The target is the UPF0200 protein CW711_04520 from an unclassified Candidatus Bathyarchaeota.

Target sequence: MVIGVTGMPGAGKATASEIVQEMGFSVIVMGDEVRAEAERRGLAVTPENLGKVMLQVRREEGPGVLAKRCIPKILKSKSRGVLIDGLRSLHEVEEFRRHFQNFKVIAIHASPKTRFQRLKRRCRRDDPKDWETFIERDRRELSVGIGDVIATADYMVVNEGTKSSLRRELRSLIKKILEEHDAR

Starting nanobody, numbered sequentially along the chain: QVQLQESGGGLVQAGGSLRLSCAASGRTSNIYAMGWYRQAPGKERELVATILDKTYKEYADSVRGRFTIARDNAKNTVYLQMNSLNPEDTAVYYCNALQTRGDRAGGDEYWGQGTQVTVSS

Folding the sequences together gives this model.
């Protein structure tokens, strides 16, 4: 079973990862391929460099490149399922659907104001400190196609409430997806 | 079931070249990726190179620029051209193949029996 998750930065994708790991799934983070590429290029792993590499590798090797790099890792997984965290373009969705039957995409949405406030409170080293930096990151994500993935996802979960509320909704949805897959 | 058979290993002097081949047989449809791993004595098996359906290639940093992976889908065969060999490249080289099943997560992973490459100084 392979499930994809997408959402703008700060929307709550990590909660989906936590839930599926509790269910015995592996999580493959597409952003790890960007970090690995930055390291191969001799670049420090900073938000600015990751943003540049994210765009450059797609231009150089095609818009589906990160999905292609993830597929061998999916195929080597011995877990009962895999969650793909960080879908950003329909080219990536198409690549996964070519190889995995019934590939489902879950979009997690929260408003820009809510996402900014969550990232600001979290205050990690690579989180934006001001609105302008936050919007610049959003624009970069949109530029590679994440809006199309969110808009055409198989499922949408709105995360404007508590983490507990999101967790209950996601757990219910993921269980439903698993039951539909297992019933085939 | 897929069977993998390596060939082309051997003894070579530092600075020399070898070309490894690995042929896949059996139910070879839907082989998504083929590649090479190596294991030196006392070390864990490590990725050397992998090639996807035809265009994407990945190399370990230690071999980038010296090794070239290629795939002939008509023959279900993967090749590893190894140039500028040094003694640190001495290992058993294993062919690997990843096959999609289409109807489930994960896939089938196959390994060859390995071929010894020894680089003398």
């Amino acid at each position: 079973m392979v499930i994809g998750v997408t959402g703008m930065p700060g929307a709550g994708k990590a909660t989906a990862s936590e839930i599926v790991q509790e269910m015995g799934f592996s999580v493959i983070v597409m952003g790890d391929e960007v970090r690995a590429e930055a390291e191969r290029r001799g670049l420090a792993v900073t938000p600015e460099n990751l943003g540049k590499v994210m765009l450059q590798v797609r231009r150089e090797e095609g818009p589906g490149v990160l999905a292609k790099r993830c597929i061998p890792k999916i195929l080597k997984s011995k877990s009962r399922g895999v969650l793909i965290d960080g879908l950003r373009s329909l080219h990536e969705v198409e690549e996964f659907r070519r190889h995995f039957q019934n590939f489902k995409v879950i979009a997690i949405h929260a408003s820009p104001k809510t996402r900014f406030q969550r990232l600001k409170r979290r205050c990690r080293r690579d989180d934006p400190k001001d609105w302008e930096t936050f919007i610049e990151r959003d624009r970069r994500e949109l530029s590679v196609g994440i809006g199309d993935v969110i808009a055409t996802a198989d499922y949408m979960v709105v995360n404007e409430g508590t983490k507990s509320s999101l967790r209950r909704e996601l757990r219910s949805l993921i269980k439903k997806i698993l039951e539909e897959h297992d019933a085939r | 079931q897929v069977q993998l058979q390596e060939s082309g290993g051997g003894l070579v002097q530092a600075g020399g070249s070898l070309r490894l081949s690995c042929a896949a047989s059996g139910r070879t449809s839907n082989i998504y990726a083929m590649g090479w791993y190596r294991q030196a004595p006392g070390k864990e098996r490590e990725l050397v190179a992998t090639i996807l359906d035809k265009t994407y290639k990945e190399y370990a940093d230690s071999v980038r620029g010296r090794f070239t992976i290629a795939r002939d889908n008509a023959k279900n065969t993967v090749y590893l051209q190894m140039n500028s060999l040094n003694p640190e490249d001495t290992a058993v080289y294993y062919c690997n193949a990843l096959q999609t099943r289409g109807d489930r997560a994960g896939g089938d992973e196959y390994w060859g029996q390995g071929t010894q490459v020894t680089v003398s100084s």

All structures and outcomes here are computed predictions, with nothing measured in a laboratory.

## Step 1: Position 52

Q: What does Leu52→Ile do in the binder's CDR2?

A: Predicted affinity increases, and this design becomes the baseline. Leucine rests against the target's Lys68 and Pro72, whereas isoleucine keeps only Pro72. Its branching near the backbone may fit better, but the contacts alone do not explain the gain.

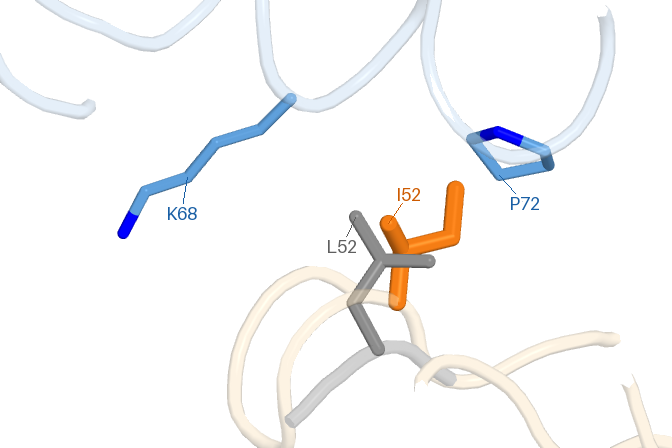
Leu52→Ile beside Lys68 and Pro72, with the old side chain gray, the new one orange and target residues blue. These views use one predicted model apiece and draw its polar contacts as dashes; a bond that most other predictions lack is treated as absent in the text.

## Step 2: Positions 32 and 56

Q: What if two tyrosines shrink, through Tyr32→Val in CDR1 and Tyr56→Val in CDR2?

A: The modelled interaction gets stronger, and both edits carry forward. Position 32 keeps touching target His99 but gives up Pro72 and a hydrogen bond to Glu95. Position 56 trades target Glu61 for Val65, Lys68 and Arg69, whose hydrocarbon portions may suit valine. Binder Thr55 gains a hydrogen bond to target Lys68 as binder Asp53 loses its salt bridge there. This step cannot credit either edit alone.

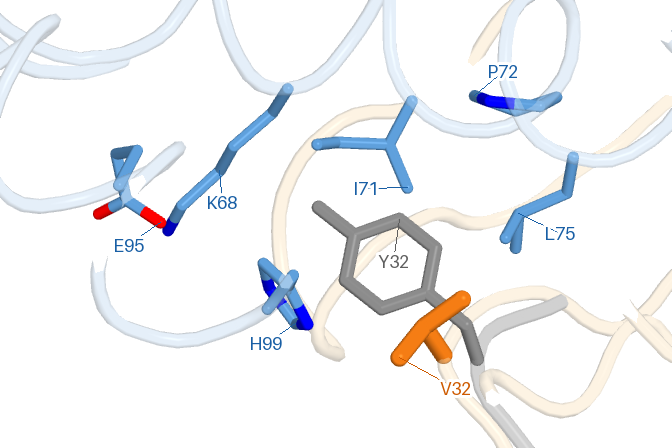
Tyr32→Val among target Ile71, Pro72, Glu95 and His99.

## Step 3: Positions 56 and 104

Q: How does Val56→Lys fare together with Arg104→Leu in CDR3?

A: Predicted affinity decreases sharply, so the baseline stays. No reliable binding arrangement emerges. Arg104 only grazes the target, while lysine at 56 would bring positive charge toward target Lys68 and Arg69. Repulsion is plausible, though either edit could be responsible.

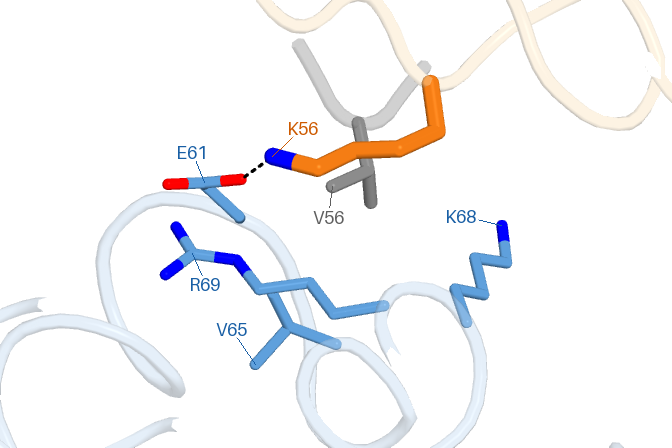
Val56→Lys near target Glu61, Val65, Lys68 and Arg69.

## Step 4: Positions 52 and 100

Q: What follows from Ile52→Leu plus Thr100→Gln in CDR3?

A: This variant is expected to be a weaker binder and is set aside. Leu52 adds contact with target Ile71. Gln100 keeps threonine's hydrogen bond to the target's His99 backbone and also reaches Leu75 and the His99 side chain. Losses elsewhere may outweigh these gains, including the hydrogen bonds from binder Thr55 to target Lys68 and binder Gly102 to target Gln101.

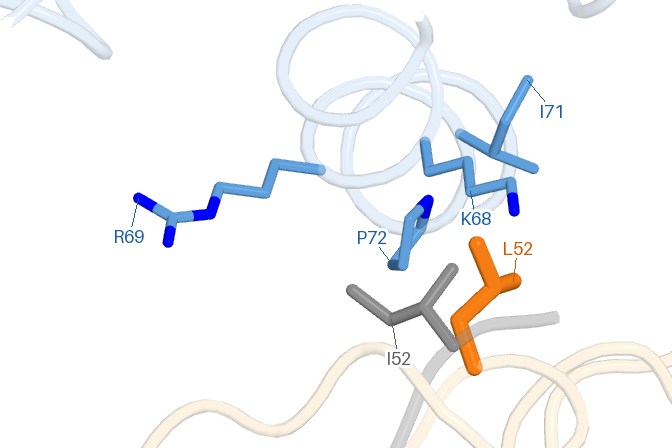
Ile52→Leu beside target Lys68, Arg69, Ile71 and Pro72.

## Step 5: Position 52

Q: And Ile52→Leu by itself?

A: The modelled interaction gets much weaker, so Ile52 stays. Both isomers touch target Lys68 and Pro72, but with leucine, binder Thr55 loses its bond to Lys68 and binder Val56 leaves target Arg69. Isoleucine may therefore help position its neighbours. The milder decline in step 4 suggests that Gln100 partly compensates there.

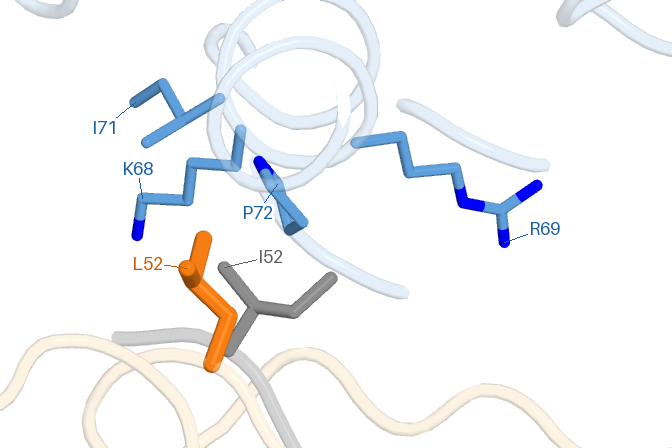
Ile52→Leu with target Lys68, Arg69, Ile71 and Pro72.

## Step 6: Positions 57 and 105

Q: What happens with Lys57→Asp in CDR2 and Ala105→Trp in CDR3?

A: Predicted affinity decreases greatly, and neither edit is kept. The binder can no longer be placed with confidence. In the baseline, Lys57 skims target Glu61 and Arg69, and Ala105 sits against target Val82. The charge reversal, the bulky indole or both could upset the fit.

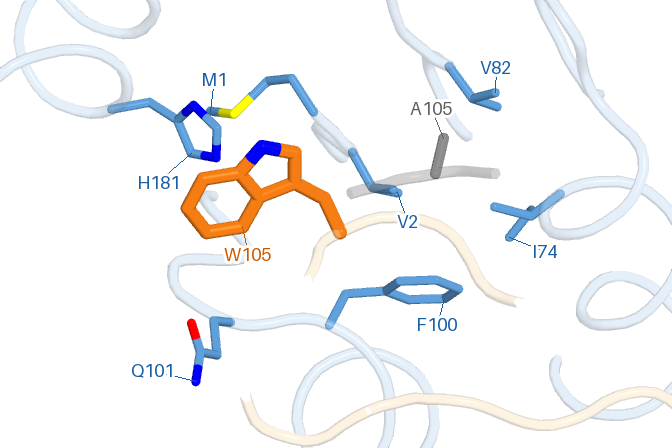
Ala105→Trp laid onto the baseline's pose, near target Val2, Ile74, Val82 and Phe100.

## Step 7: Position 107

Q: What does Gly107→Pro do in CDR3?

A: The result is expected to be a far weaker binder, so glycine remains. Gly107 forms a main-chain hydrogen bond with the backbone of target Leu75, whereas the variant has no dependable pose. Proline lacks an amide hydrogen and restricts backbone angles, either of which could prevent that pairing.

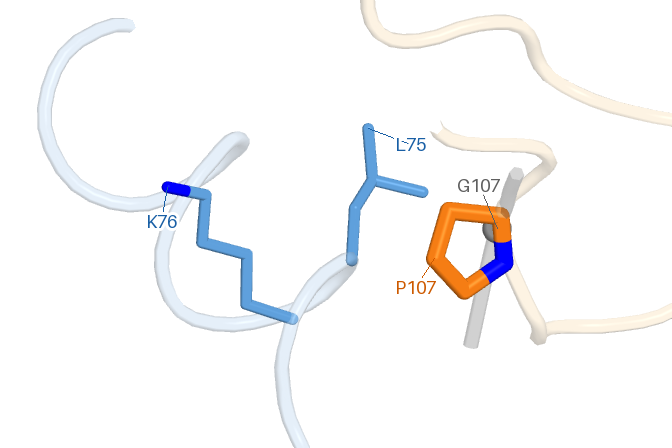
Gly107→Pro beside target Leu75 and Lys76.

## Step 8: Positions 52 and 98

Q: How about Ile52→Lys with Leu98→Gln in CDR3?

A: The modelled interaction gets far weaker, and both edits are dropped. Ile52 and Leu98 both cover target Pro72, reaching Lys68 and Lys76 respectively. The variant's placement is uncertain, but polar replacements probably spoil this nonpolar packing, and Lys52 may also repel target Lys68.

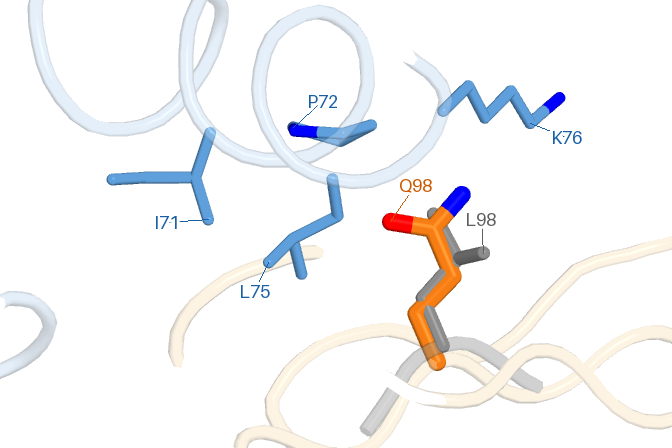
Leu98→Gln laid onto the baseline's pose, near target Ile71, Pro72, Leu75 and Lys76.

## Step 9: Positions 102 and 103

Q: What comes of the adjacent CDR3 edits Gly102→Arg and Asp103→Pro?

A: Predicted affinity decreases steeply, leaving the baseline in place. Hydrogen bonds from Gly102 to target Gln101 and from Asp103 to target His181 disappear. Instead, Arg102 bonds to the target's Arg98 backbone and Pro103 leans on Gln101. Binder Ala105 also leaves target Val82, suggesting that the pair reshapes the loop.

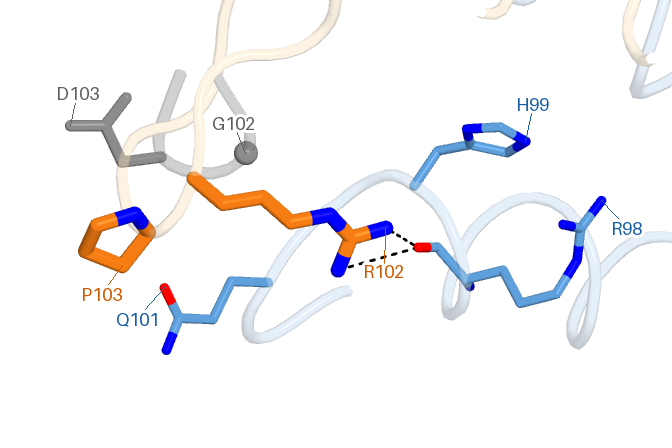
Gly102→Arg and Asp103→Pro near target Arg98, His99 and Gln101, with the old binder laid onto the new pose.

## Step 10: Position 100

Q: What does a large aromatic do here, with Thr100→Trp?

A: It makes the modelled interaction much weaker and is not kept. Tryptophan retains the bond to the target's His99 backbone and lies against Leu75, His99 and Phe100. However, binder Gly102 and Ala105 lose their target partners, Gln101 and Val82, so its bulk may displace the loop.

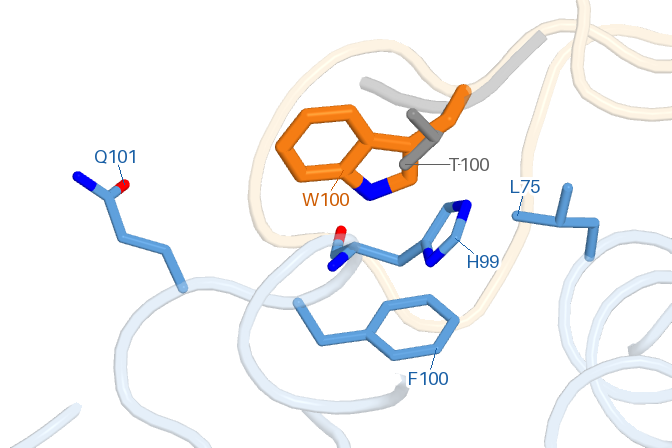
Thr100→Trp among target Leu75, His99, Phe100 and Gln101.

## Step 11: Positions 55 and 56

Q: What about Thr55→Ser and Val56→Leu in CDR2?

A: Predicted affinity is essentially unchanged, and the baseline holds. Serine lacks threonine's hydrogen bond to target Lys68, while leucine keeps target Val65 and Lys68 and exchanges Arg69 for Glu61. Both edits may be tolerated, or their effects may cancel.

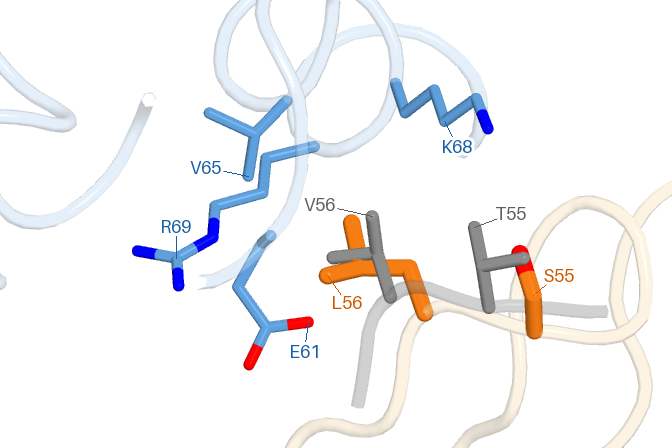
Thr55→Ser and Val56→Leu near target Glu61, Val65, Lys68 and Arg69.

## Step 12: Position 56

Q: What if Val56→Tyr brings back the starting residue?

A: The design is expected to be a weaker binder, so Val56 stays. Tyrosine keeps valine's packing partners and adds hydrogen bonds to target Glu61 and Arg69. Yet binder Ile52 and Thr55 both lose target Lys68, suggesting that the ring fits at its neighbours' expense.

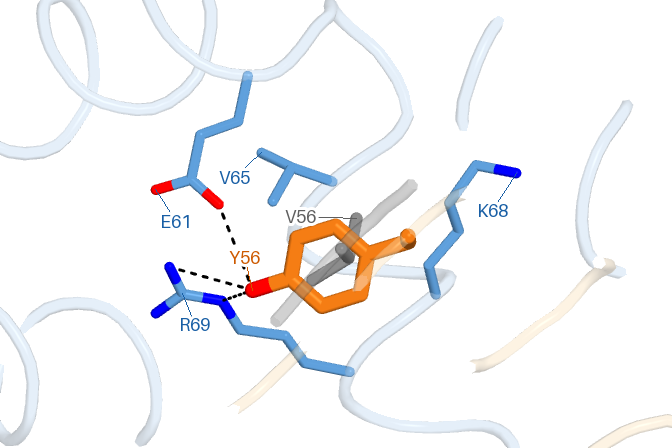
Val56→Tyr beside target Glu61, Val65, Lys68 and Arg69.

## Step 13: Positions 58 and 105

Q: How do Glu58→Gln in CDR2 and Ala105→Phe fare?

A: Predicted affinity decreases, and neither carries forward. Gln58 removes a like charge near target Glu33 but forfeits a salt bridge to target Arg69. Phe105 extends beyond target Val82 to residues including Val2, Ile74 and Phe100, while binder Thr100, Gly102 and Asp103 lose their hydrogen bonds. Either trade could account for the decline.

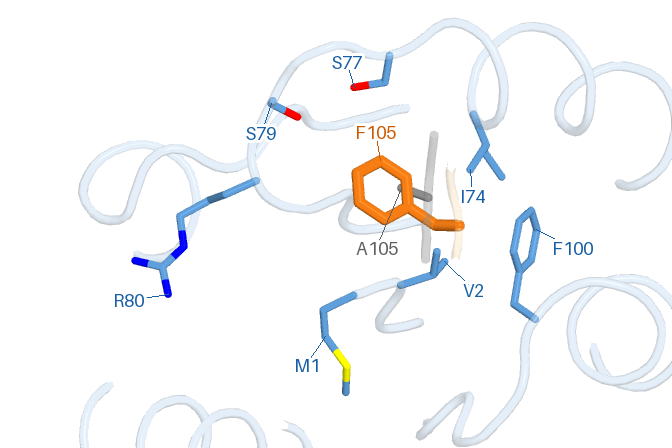
Ala105→Phe among target Met1, Val2, Ile74, Arg80 and Phe100.

## Step 14: Position 106

Q: What does Gly106→Arg do in CDR3?

A: The modelled interaction gets stronger, giving a new baseline. Like glycine, arginine only brushes target Ile74, Leu75 and Ser77, so its own contacts offer no explanation. The effect may be indirect, since binder Thr100 exchanges its hydrogen bond for packing against target Leu75 and His99.

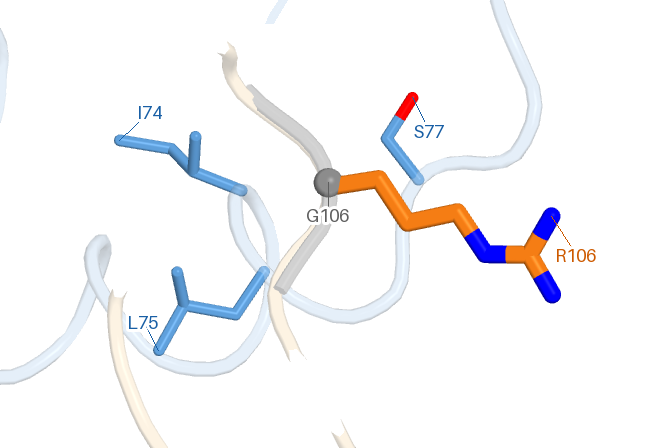
Gly106→Arg near target Ile74, Leu75 and Ser77.

## Step 15: Positions 32 and 100

Q: What happens when Val32→Tyr accompanies Thr100→Ile?

A: Predicted affinity increases, and both edits are kept. Tyr32 retains target Ile71 and His99, adds Lys68 and Pro72, and hydrogen-bonds to Glu95. Ile100 meets target Leu75 and His99 as threonine does, but with a wholly nonpolar side chain that may suit them better. The two contributions cannot be separated.

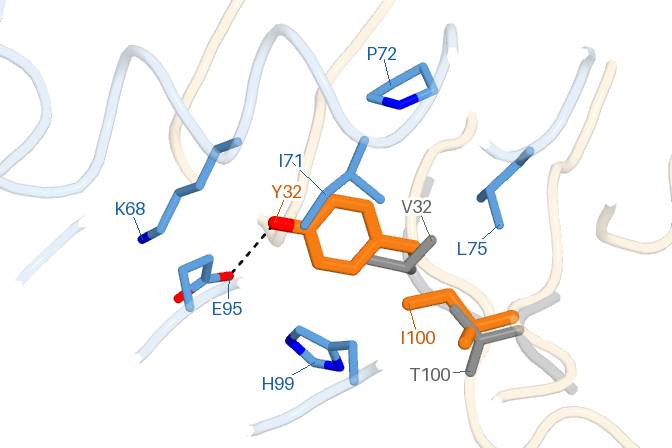
Val32→Tyr and Thr100→Ile among target Lys68, Ile71, Pro72, Leu75, Glu95 and His99.

## What the target wants

The best design comes from step 15 and carries Leu52→Ile, Tyr56→Val, Thr100→Ile and Gly106→Arg. Its interface is confidently modelled, and it is expected to be a far stronger binder than the start.

Final sequence: QVQLQESGGGLVQAGGSLRLSCAASGRTSNIYAMGWYRQAPGKERELVATIIDKTVKEYADSVRGRFTIARDNAKNTVYLQMNSLNPEDTAVYYCNALQIRGDRARGDEYWGQGTQVTVSS

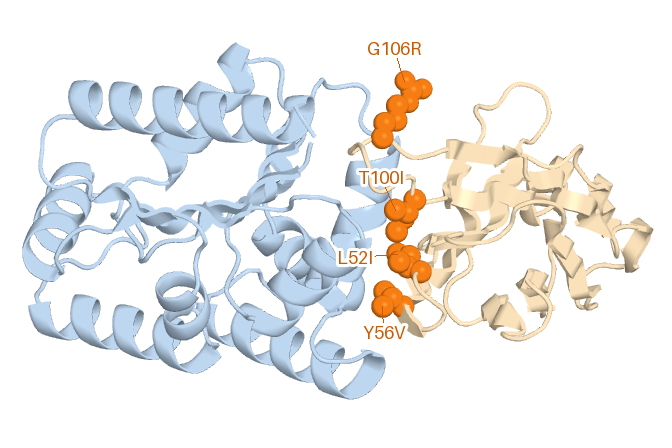
The final complex, with the target pale blue, the binder pale orange and side chains that differ from the start as orange spheres.

The predictions favor aliphatic side chains along the target's helical surface from Val65 to Lys76: binder Ile52, Val56, Leu98 and Ile100. Shape matters, with isoleucine preferred over leucine at 52 and valine over tyrosine at 56. Ile100 and the aromatic Tyr32 are supported as a pair. Polar contacts surround this core, joining binder Asp53, Glu58 and framework Tyr37 to target Lys68, Arg69 and Lys76, respectively.

In CDR3, the predictions favor keeping the backbone hydrogen bonds of Gly102, Asp103 and Gly107, probably a small residue at 105, and arginine at 106, which finally rests against target Ser77 and Lys78. They disfavor proline at 107 and tryptophan at 100 and, on the evidence of paired edits, lysine at 52 or 56 and glutamine at 98. Extra contacts from a larger side chain tend to bring no predicted benefit when neighbouring residues lose theirs.